How do you grip a surface that mixes greasy side chains, charges of both signs and exposed backbone? This site on a TfoX/Sxy family protein from Paracoccaceae poses that problem across helices, strands and loops, and the binder facing it is an antibody Fv. Every structure and outcome here is computed, and none is measured.

Target sequence: MARAQPTEFVMHMLEALEPLGPITVTRLFGGWSMRLDGVQFGVVLGDTFYLCTDEAMRADLAAEGSVPFSYTRRKSGREVVIHRFYSLPEACLDDPDLALDWAQRAVDANRHRV

Starting Fv: VH: QVQLQESGAELVRPGASVKLSCKASGYDSTWRYLNWVKQRPGQGLEWIGNINTGNGNTNYNQKFKDKATLTVDKSSNTAYIQLSSPTSEDSAVYYCTRPGTISSYWGQGTTLTVSA VL: DIQLTQSPALMSASPGEKVTMTCSASSSVGSTYWYQQKPRSSPKPWIYLADHLASGVPARFSGSGSGTSYSLTISSMEAEDAATYYCQQLYSSPLTFGGGTKLELK

A model of the two together, with the target as the first chain:
Amino acid sequence: MARAQPTEFVMHMLEALEPLGPITVTRLFGGWSMRLDGVQFGVVLGDTFYLCTDEAMRADLAAEGSVPFSYTRRKSGREVVIHRFYSLPEACLDDPDLALDWAQRAVDANRHRV
Amino acid sequence: QVQLQESGAELVRPGASVKLSCKASGYDSTWRYLNWVKQRPGQGLEWIGNINTGNGNTNYNQKFKDKATLTVDKSSNTAYIQLSSPTSEDSAVYYCTRPGTISSYWGQGTTLTVSA
Amino acid sequence: DIQLTQSPALMSASPGEKVTMTCSASSSVGSTYWYQQKPRSSPKPWIYLADHLASGVPARFSGSGSGTSYSLTISSMEAEDAATYYCQQLYSSPLTFGGGTKLELK
Repeated sequence: MARAQPTEFVMHMLEALEPLGPITVTRLFGGWSMRLDGVQFGVVLGDTFYLCTDEAMRADLAAEGSVPFSYTRRKSGREVVIHRFYSLPEACLDDPDLALDWAQRAVDANRHRV
Repeated sequence: QVQLQESGAELVRPGASVKLSCKASGYDSTWRYLNWVKQRPGQGLEWIGNINTGNGNTNYNQKFKDKATLTVDKSSNTAYIQLSSPTSEDSAVYYCTRPGTISSYWGQGTTLTVSA
Repeated sequence: DIQLTQSPALMSASPGEKVTMTCSASSSVGSTYWYQQKPRSSPKPWIYLADHLASGVPARFSGSGSGTSYSLTISSMEAEDAATYYCQQLYSSPLTFGGGTKLELK
């Protein structure tokens, strides 16, 4: 029986974030959810990794050029912006420590969500 | 290469607090969590808890919340588990581990014997 | 807490036999991790993400499963495969292990 496999990009992100700890991945519609110790800190939608943010993180990520996830509703054509999910700054592609710092901040920000 | 070197075997009397250590080598600044696992003779594995090596935050298995205290010395990359009021039920091998999504690392284990 | 139930608790196999053991979770865990442990040794990482072999693990080993049902298979038993195998979930705290399957050489 065939079963869902993480994409090559998801595996790449798991390798890059390995020092963070044991990341659990689960399917979402349209992507993958990433959790550390049960705390969702990121999602992969398309070929983009997004951090799960709090209000302070959004401002700091926007200053680094990150953008929120958005999609267009099929029926209405309206854009829906998901302010919780902000893209990982491009600087992280060449700086694994920076990526891990942002990911850890996302874990900490979400640890207390109900 | 990450290596986890645990302290040597301990023999303690009941009630005498004991502190076991786990020194990480090959570590860089990106390493976040260290876990402790207990294994009694002939028994399975029990997760005790973990500690964030950067900020000291801990998560405990409720079963061990009043038995174990996890600490870290960031300057030496050494994690500690302190066991309060040991009894014969605490006689076990204690492993420090770094479970990972892809790579997992285990120390060699520290045997603790609580004498009768 | 997520319970992992391994079956059987004890089994034996002759060289060349196919071995299959299971790990069942009380709720979905996304994936499982398997460890091999021999007497007087620490557990060794064996299978990660349910079906990926850890470095150095012989190709005769494989893992499979999803959701709540996972298995470890040895296509052809070798003497050195006699060990206790544990599964683990890393989905939520407390991180839990199965009770183990002790595999003996017959």

Binder residues carry a VH or VL prefix, and unprefixed residues belong to the target. Numbering runs sequentially along each chain rather than by an antibody scheme. Each candidate is built from, and compared with, the best design so far: the incumbent.

## Candidate 1

Can VH I102L, VL L90F and VL L95Y be regarded as beneficial? VH I102, in CDR-H3, rests against L14 and E15. In CDR-L3, VL L90 touches P22 and hydrogen-bonds to T24 through its backbone, while VL L95 grazes D37.

Yes, the predicted benefit is large, and this becomes the incumbent. VH L102 reaches M11 and E15, VL F90 covers P22, and VL Y95 hydrogen-bonds to D37. Better hydrophobic fit and a donor for that carboxylate may outweigh several lost polar contacts, though no single swap can be credited.

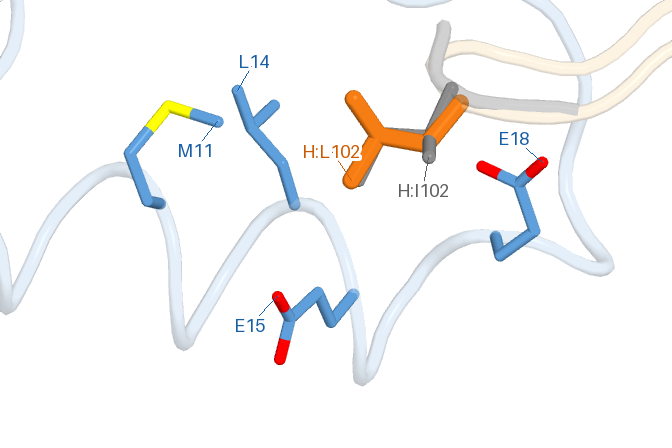
VH I102L, with the old side chain gray, the new one orange, and target M11, L14, E15 and E18 blue. Throughout, dashed lines are the polar contacts of just the one model drawn; some don't hold up in repeat predictions, and the text doesn't count them.

## Candidate 2

Would VH S103A, VL Y91T and VL Y95N make a stronger or a weaker candidate? VH S103 hydrogen-bonds to E18, VL Y91 lies against T24 and R35, and VL Y95 bonds to D37.

Weaker, the prediction says. VL N95 keeps the D37 bond, but VH A103 holds E18 by its backbone alone, and VL T91 trades packing for a backbone bond to G38. Losing the ring over T24 and R35 is a plausible cost.

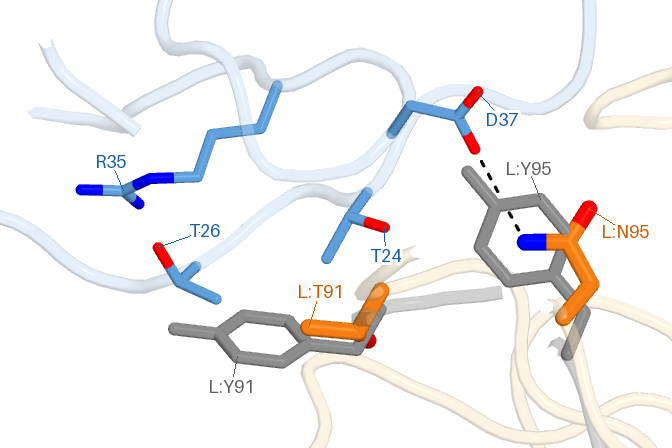
VL Y91T and VL Y95N beside T24, T26, R35 and D37.

## Candidate 3

Would you expect VH R32Y, VH P99V and VH G100F to help? VH R32, in CDR-H1, touches L20 and pairs with D101. In CDR-H3, VH P99 meets P22, and VH G100 skims E18, G21 and P22.

No, they should hinder engagement badly. No reliable pose emerges, so crowding from a ring in place of glycine is only a guess.

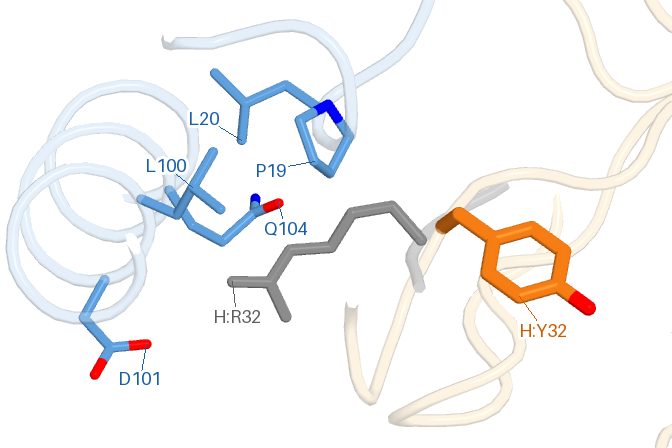
VH R32Y near P19, L20, L100, D101 and Q104.

## Candidate 4

Should you prioritize VH R32D with VH G100S? These replace the same arginine paired with D101 and the glycine beside E18, G21 and P22.

No, predicted binding falls sharply, again without a dependable pose. Aspartate might repel D101. Both this candidate and the previous one also remove the glycine, so the cause remains open.

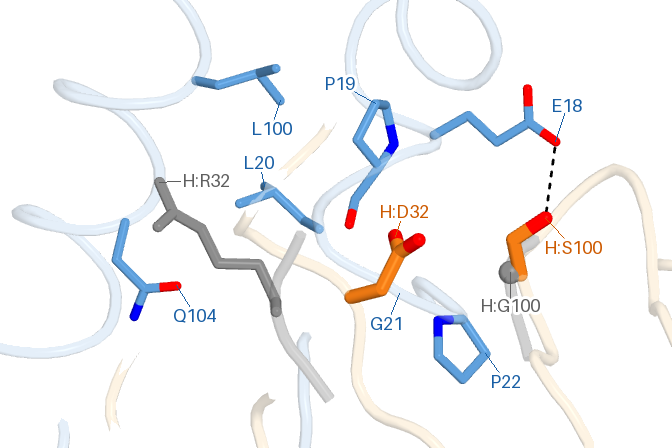
VH R32D and VH G100S with the E18 to P22 stretch, L100 and Q104.

## Candidate 5

Does VH S29A with VL L49G improve binding? VH S29 has no lasting target contact, while VL L49, in CDR-L2, leans on M11.

No, it makes predicted binding worse. Neither new residue holds the target, VL H52 also leaves M11, and VH T30 leaves L100. Glycine probably uncovers the methionine that leucine shields from water.

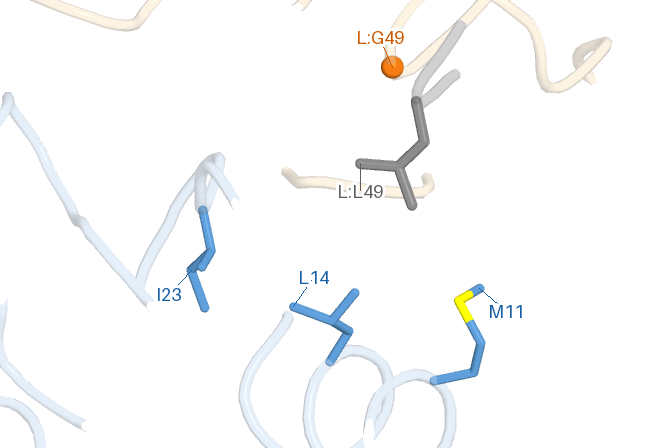
VL L49G beside M11, L14 and I23.

## Candidate 6

True or false: VH L102A, VL D51N and VL S93N would cost some binding. VH L102 sits against M11 and E15, VL D51 brushes Q5, and VL S93 has no regular partner.

True, binding is predicted to drop. VH A102 keeps its backbone bond to E18 but seems too short to pack. New hydrogen bonds, from VL N51 to Q5 and VL Y33 to the I23 backbone, apparently do not compensate.

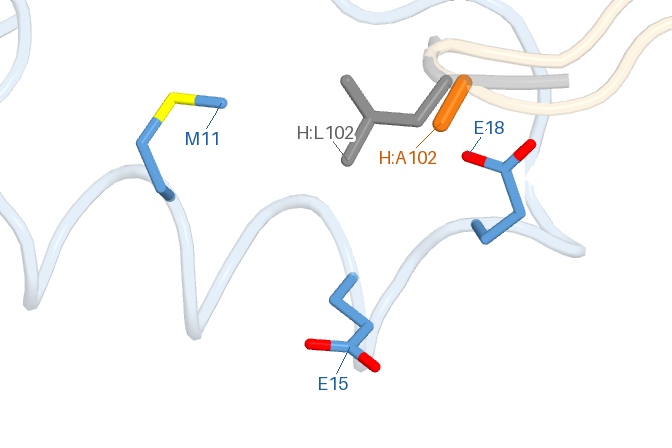
VH L102A alongside M11, E15 and E18.

## Candidate 7

Can VH Y27W, VH N59K and VH S103K be counted as beneficial? VH Y27 makes no consistent contact, VH N59 in CDR-H2 hydrogen-bonds to D37, and VH S103 holds E18 by side chain and backbone.

No, they are predicted to be inconsequential. VH K59 forms a salt bridge with D37 but sits near positive R111, so attraction and repulsion may cancel. VH K103 retains the backbone bond to E18.

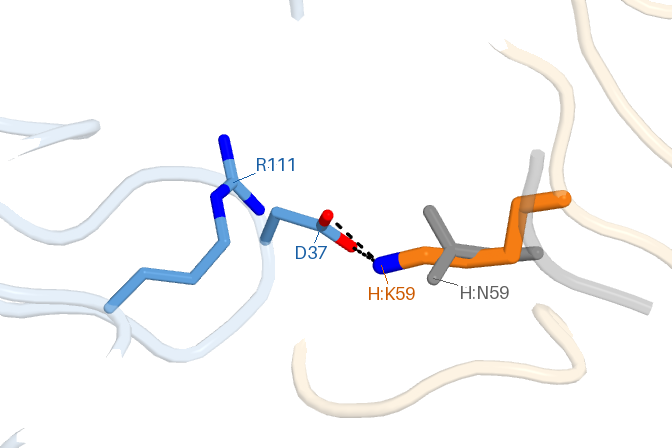
VH N59K with D37 and R111.

## Candidate 8

Would VH Y33K, VH L102Y and VL Y33D give a stronger or a weaker binder? VH Y33 hydrogen-bonds to R111, VH L102 contacts M11 and E15, and VL Y33 just reaches I23.

Much weaker, by prediction. VH Y102 adds L14 to its packing, and VH K33 pairs with D37, but the lysine also puts a like charge beside R111. VL D33 has no stable partner, and contacts elsewhere with L20, T24 and D37 disappear. Replacing two aromatic rings with charges may be the larger problem.

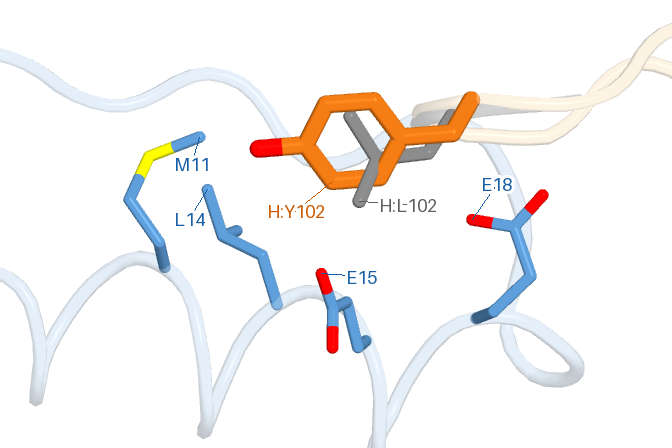
VH L102Y among M11, L14, E15 and E18.

## Candidate 9

Would you expect VH T30S, VH L102W and VL F90I to aid engagement? VH T30 touches L100, VH L102 meets M11 and E15, and VL F90 lies on P22.

No, they are expected to hinder it severely. The pose is too uncertain to explain why. Tryptophan could be too bulky here, or the two smaller side chains could give up useful packing.

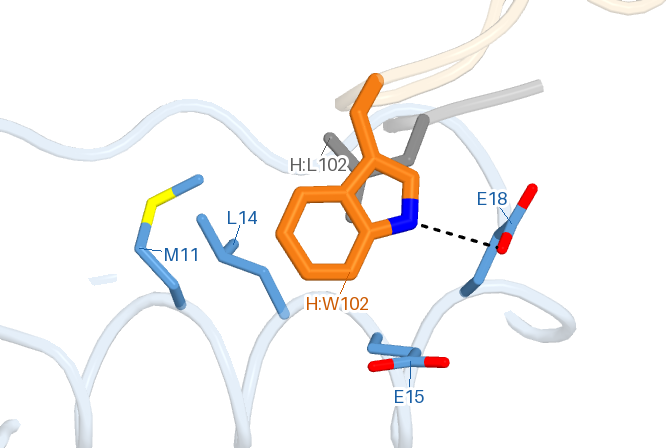
VH L102W near M11, L14, E15 and E18.

## Candidate 10

Should VH R32W, VH S103T and VL D51S be a priority to make? VH R32 engages L20 and D101, VH S103 bonds to E18, and VL D51 lightly touches Q5.

No, computed binding falls. VH W32 settles on P19 without the salt bridge, VH T103 loses even the backbone bond to E18, and VL S51 still only brushes Q5. These polar losses may matter, although VH R98 gains a salt bridge to E18.

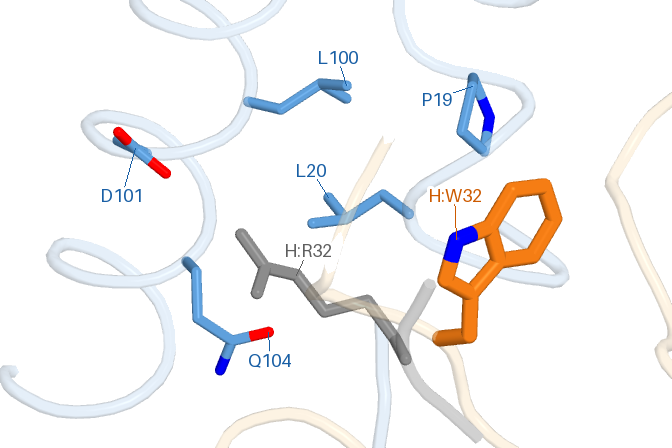
VH R32W with P19, L20, L100, D101 and Q104.

## Candidate 11

Does VH S103V with VL V29T improve binding? VH S103 offers E18 both its hydroxyl and its backbone, while VL V29, in CDR-L1, grazes T24.

No, the prediction is roughly neutral. VH V103 keeps the backbone bond, VL T29 has no persistent contact, and VH L102 trades packing on M11 for E18. As with lysine at this position, the hydroxyl looks dispensable.

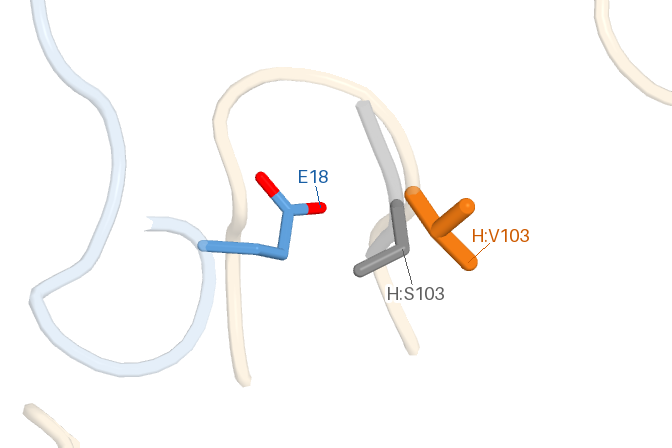
VH S103V next to E18.

## Candidate 12

True or false: VH S29D with VL Y95I would sacrifice some binding. VH S29 has no settled partner, and VL Y95 hydrogen-bonds to D37.

True, some modelled binding is lost. VL I95 has no side-chain donor for D37, which may explain part of the drop. VH D29 finds no partner either, while VH T30 slips off L100 and VH L102 off M11.

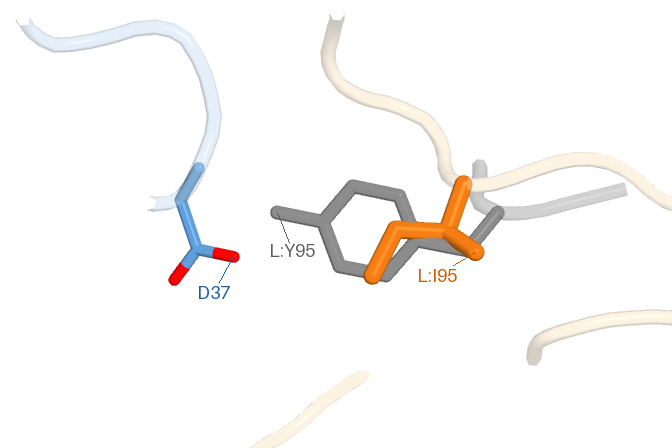
VL Y95I next to D37.

## Candidate 13

Can VH R32W with VH N59P be regarded as beneficial? VH R32 rests on L20 and pairs with D101, and VH N59 bonds to D37.

Yes, the pair is predicted to help, giving a new incumbent. Neither new residue holds the target steadily. Instead the pose shifts, and neighbouring VH W31 presses against L20, L100 and Q104, perhaps repaying contacts lost elsewhere. VH R32W also appears in the unsuccessful candidate 10, so it cannot take the credit alone.

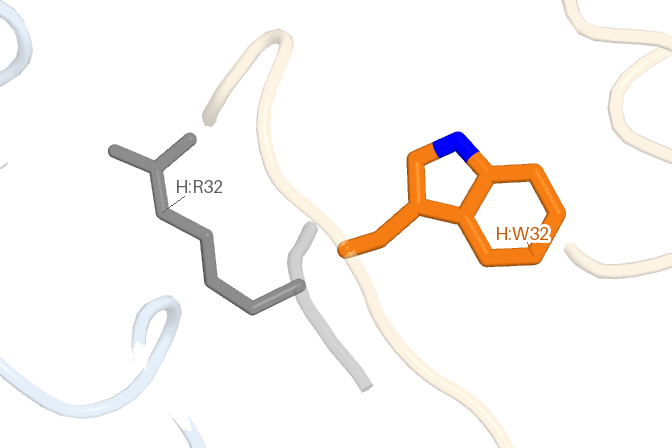
VH R32W, with the old binder laid onto the new pose and no target residue close enough to draw.

## Candidate 14

Would VL D51S with VL Y91L be a stronger or a weaker candidate? In this incumbent, VL D51 pairs with R3 and hydrogen-bonds to Q5. VL Y91 covers T24 and R35 and shares a backbone bond with G38.

Weaker, as modelled. Both replacements only skim the target, though VL S66 gains contact with R3. The missing charge pair and the missing ring could each contribute.

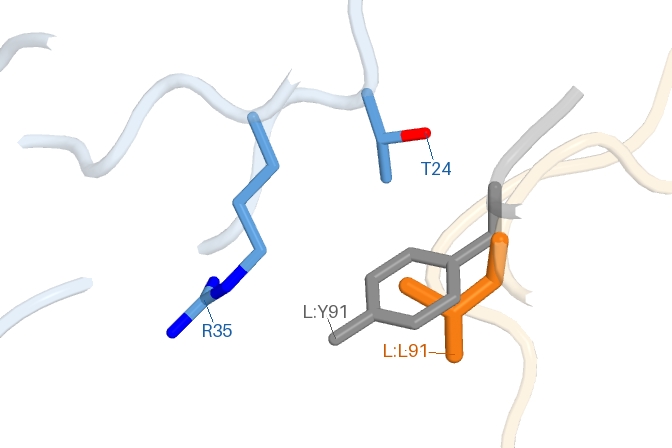
VL Y91L beside T24 and R35.

## Candidate 15

Would you expect VH W31R and VH N52R to help? VH W31 nestles among P19, L20, L100 and Q104, while VH N52, in CDR-H2, hydrogen-bonds to the backbone of P19 and L20.

Yes, predicted engagement improves, and both swaps are kept. The pose shifts again. VH R31 forms salt bridges with D97 and D101 while still touching L100, and VH R52 pairs with D37 while bonding to the L20 backbone. Arginine's long stem and positive tip plausibly suit these acid-flanked leucines, though the two swaps cannot be separated.

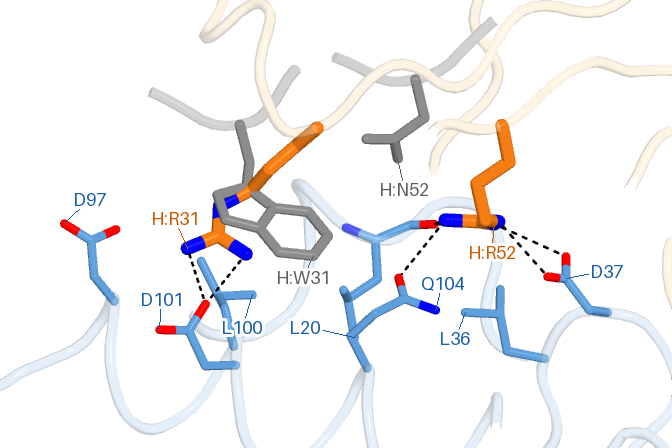
VH W31R and VH N52R with L20, L36, D37, D97, L100, D101 and Q104.

## What this target wants

The best design carries the swaps from candidates 1, 13 and 15, and is predicted to bind far better than the start.

Final Fv: VH: QVQLQESGAELVRPGASVKLSCKASGYDSTRWYLNWVKQRPGQGLEWIGNIRTGNGNTPYNQKFKDKATLTVDKSSNTAYIQLSSPTSEDSAVYYCTRPGTLSSYWGQGTTLTVSA VL: DIQLTQSPALMSASPGEKVTMTCSASSSVGSTYWYQQKPRSSPKPWIYLADHLASGVPARFSGSGSGTSYSLTISSMEAEDAATYYCQQFYSSPYTFGGGTKLELK

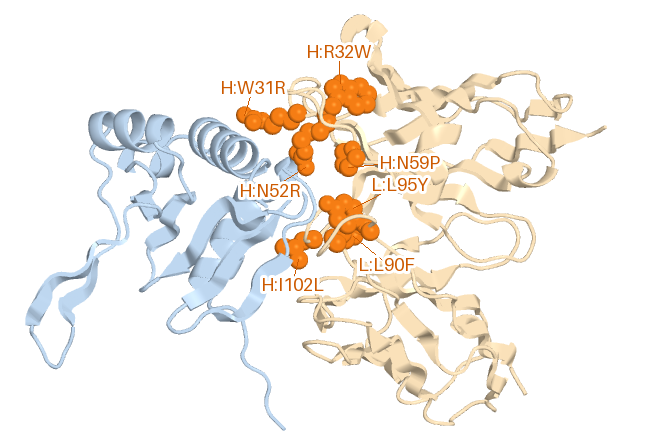
The whole final complex, with the target pale blue, the binder pale orange and side chains that differ from the start as orange spheres.

The predictions favor hydrophobic cover around M11 and P22: leucines at VH 102 and VL 49 for the methionine, and VL F90, VH P99 and VH Y33 for the proline. They also favor tyrosine at VL 91, against R35. CDR-H3 holds E18 through the backbone of VH 101 to 103, and the side chain at VH 103 appears to have some freedom.

For the acidic D37, D97 and D101, the predictions favor arginines at VH 31 and VH 52. Placement seems to matter, since neither candidate with a lysine near R111 comes out ahead.

They disfavor candidates that strip the side chain from VL 49, make VH 102 tiny or aromatic, remove the tyrosine at VL 91 or VL 95, or replace VH G100. Each of those swaps comes bundled with others, so treat them as cautions rather than isolated effects.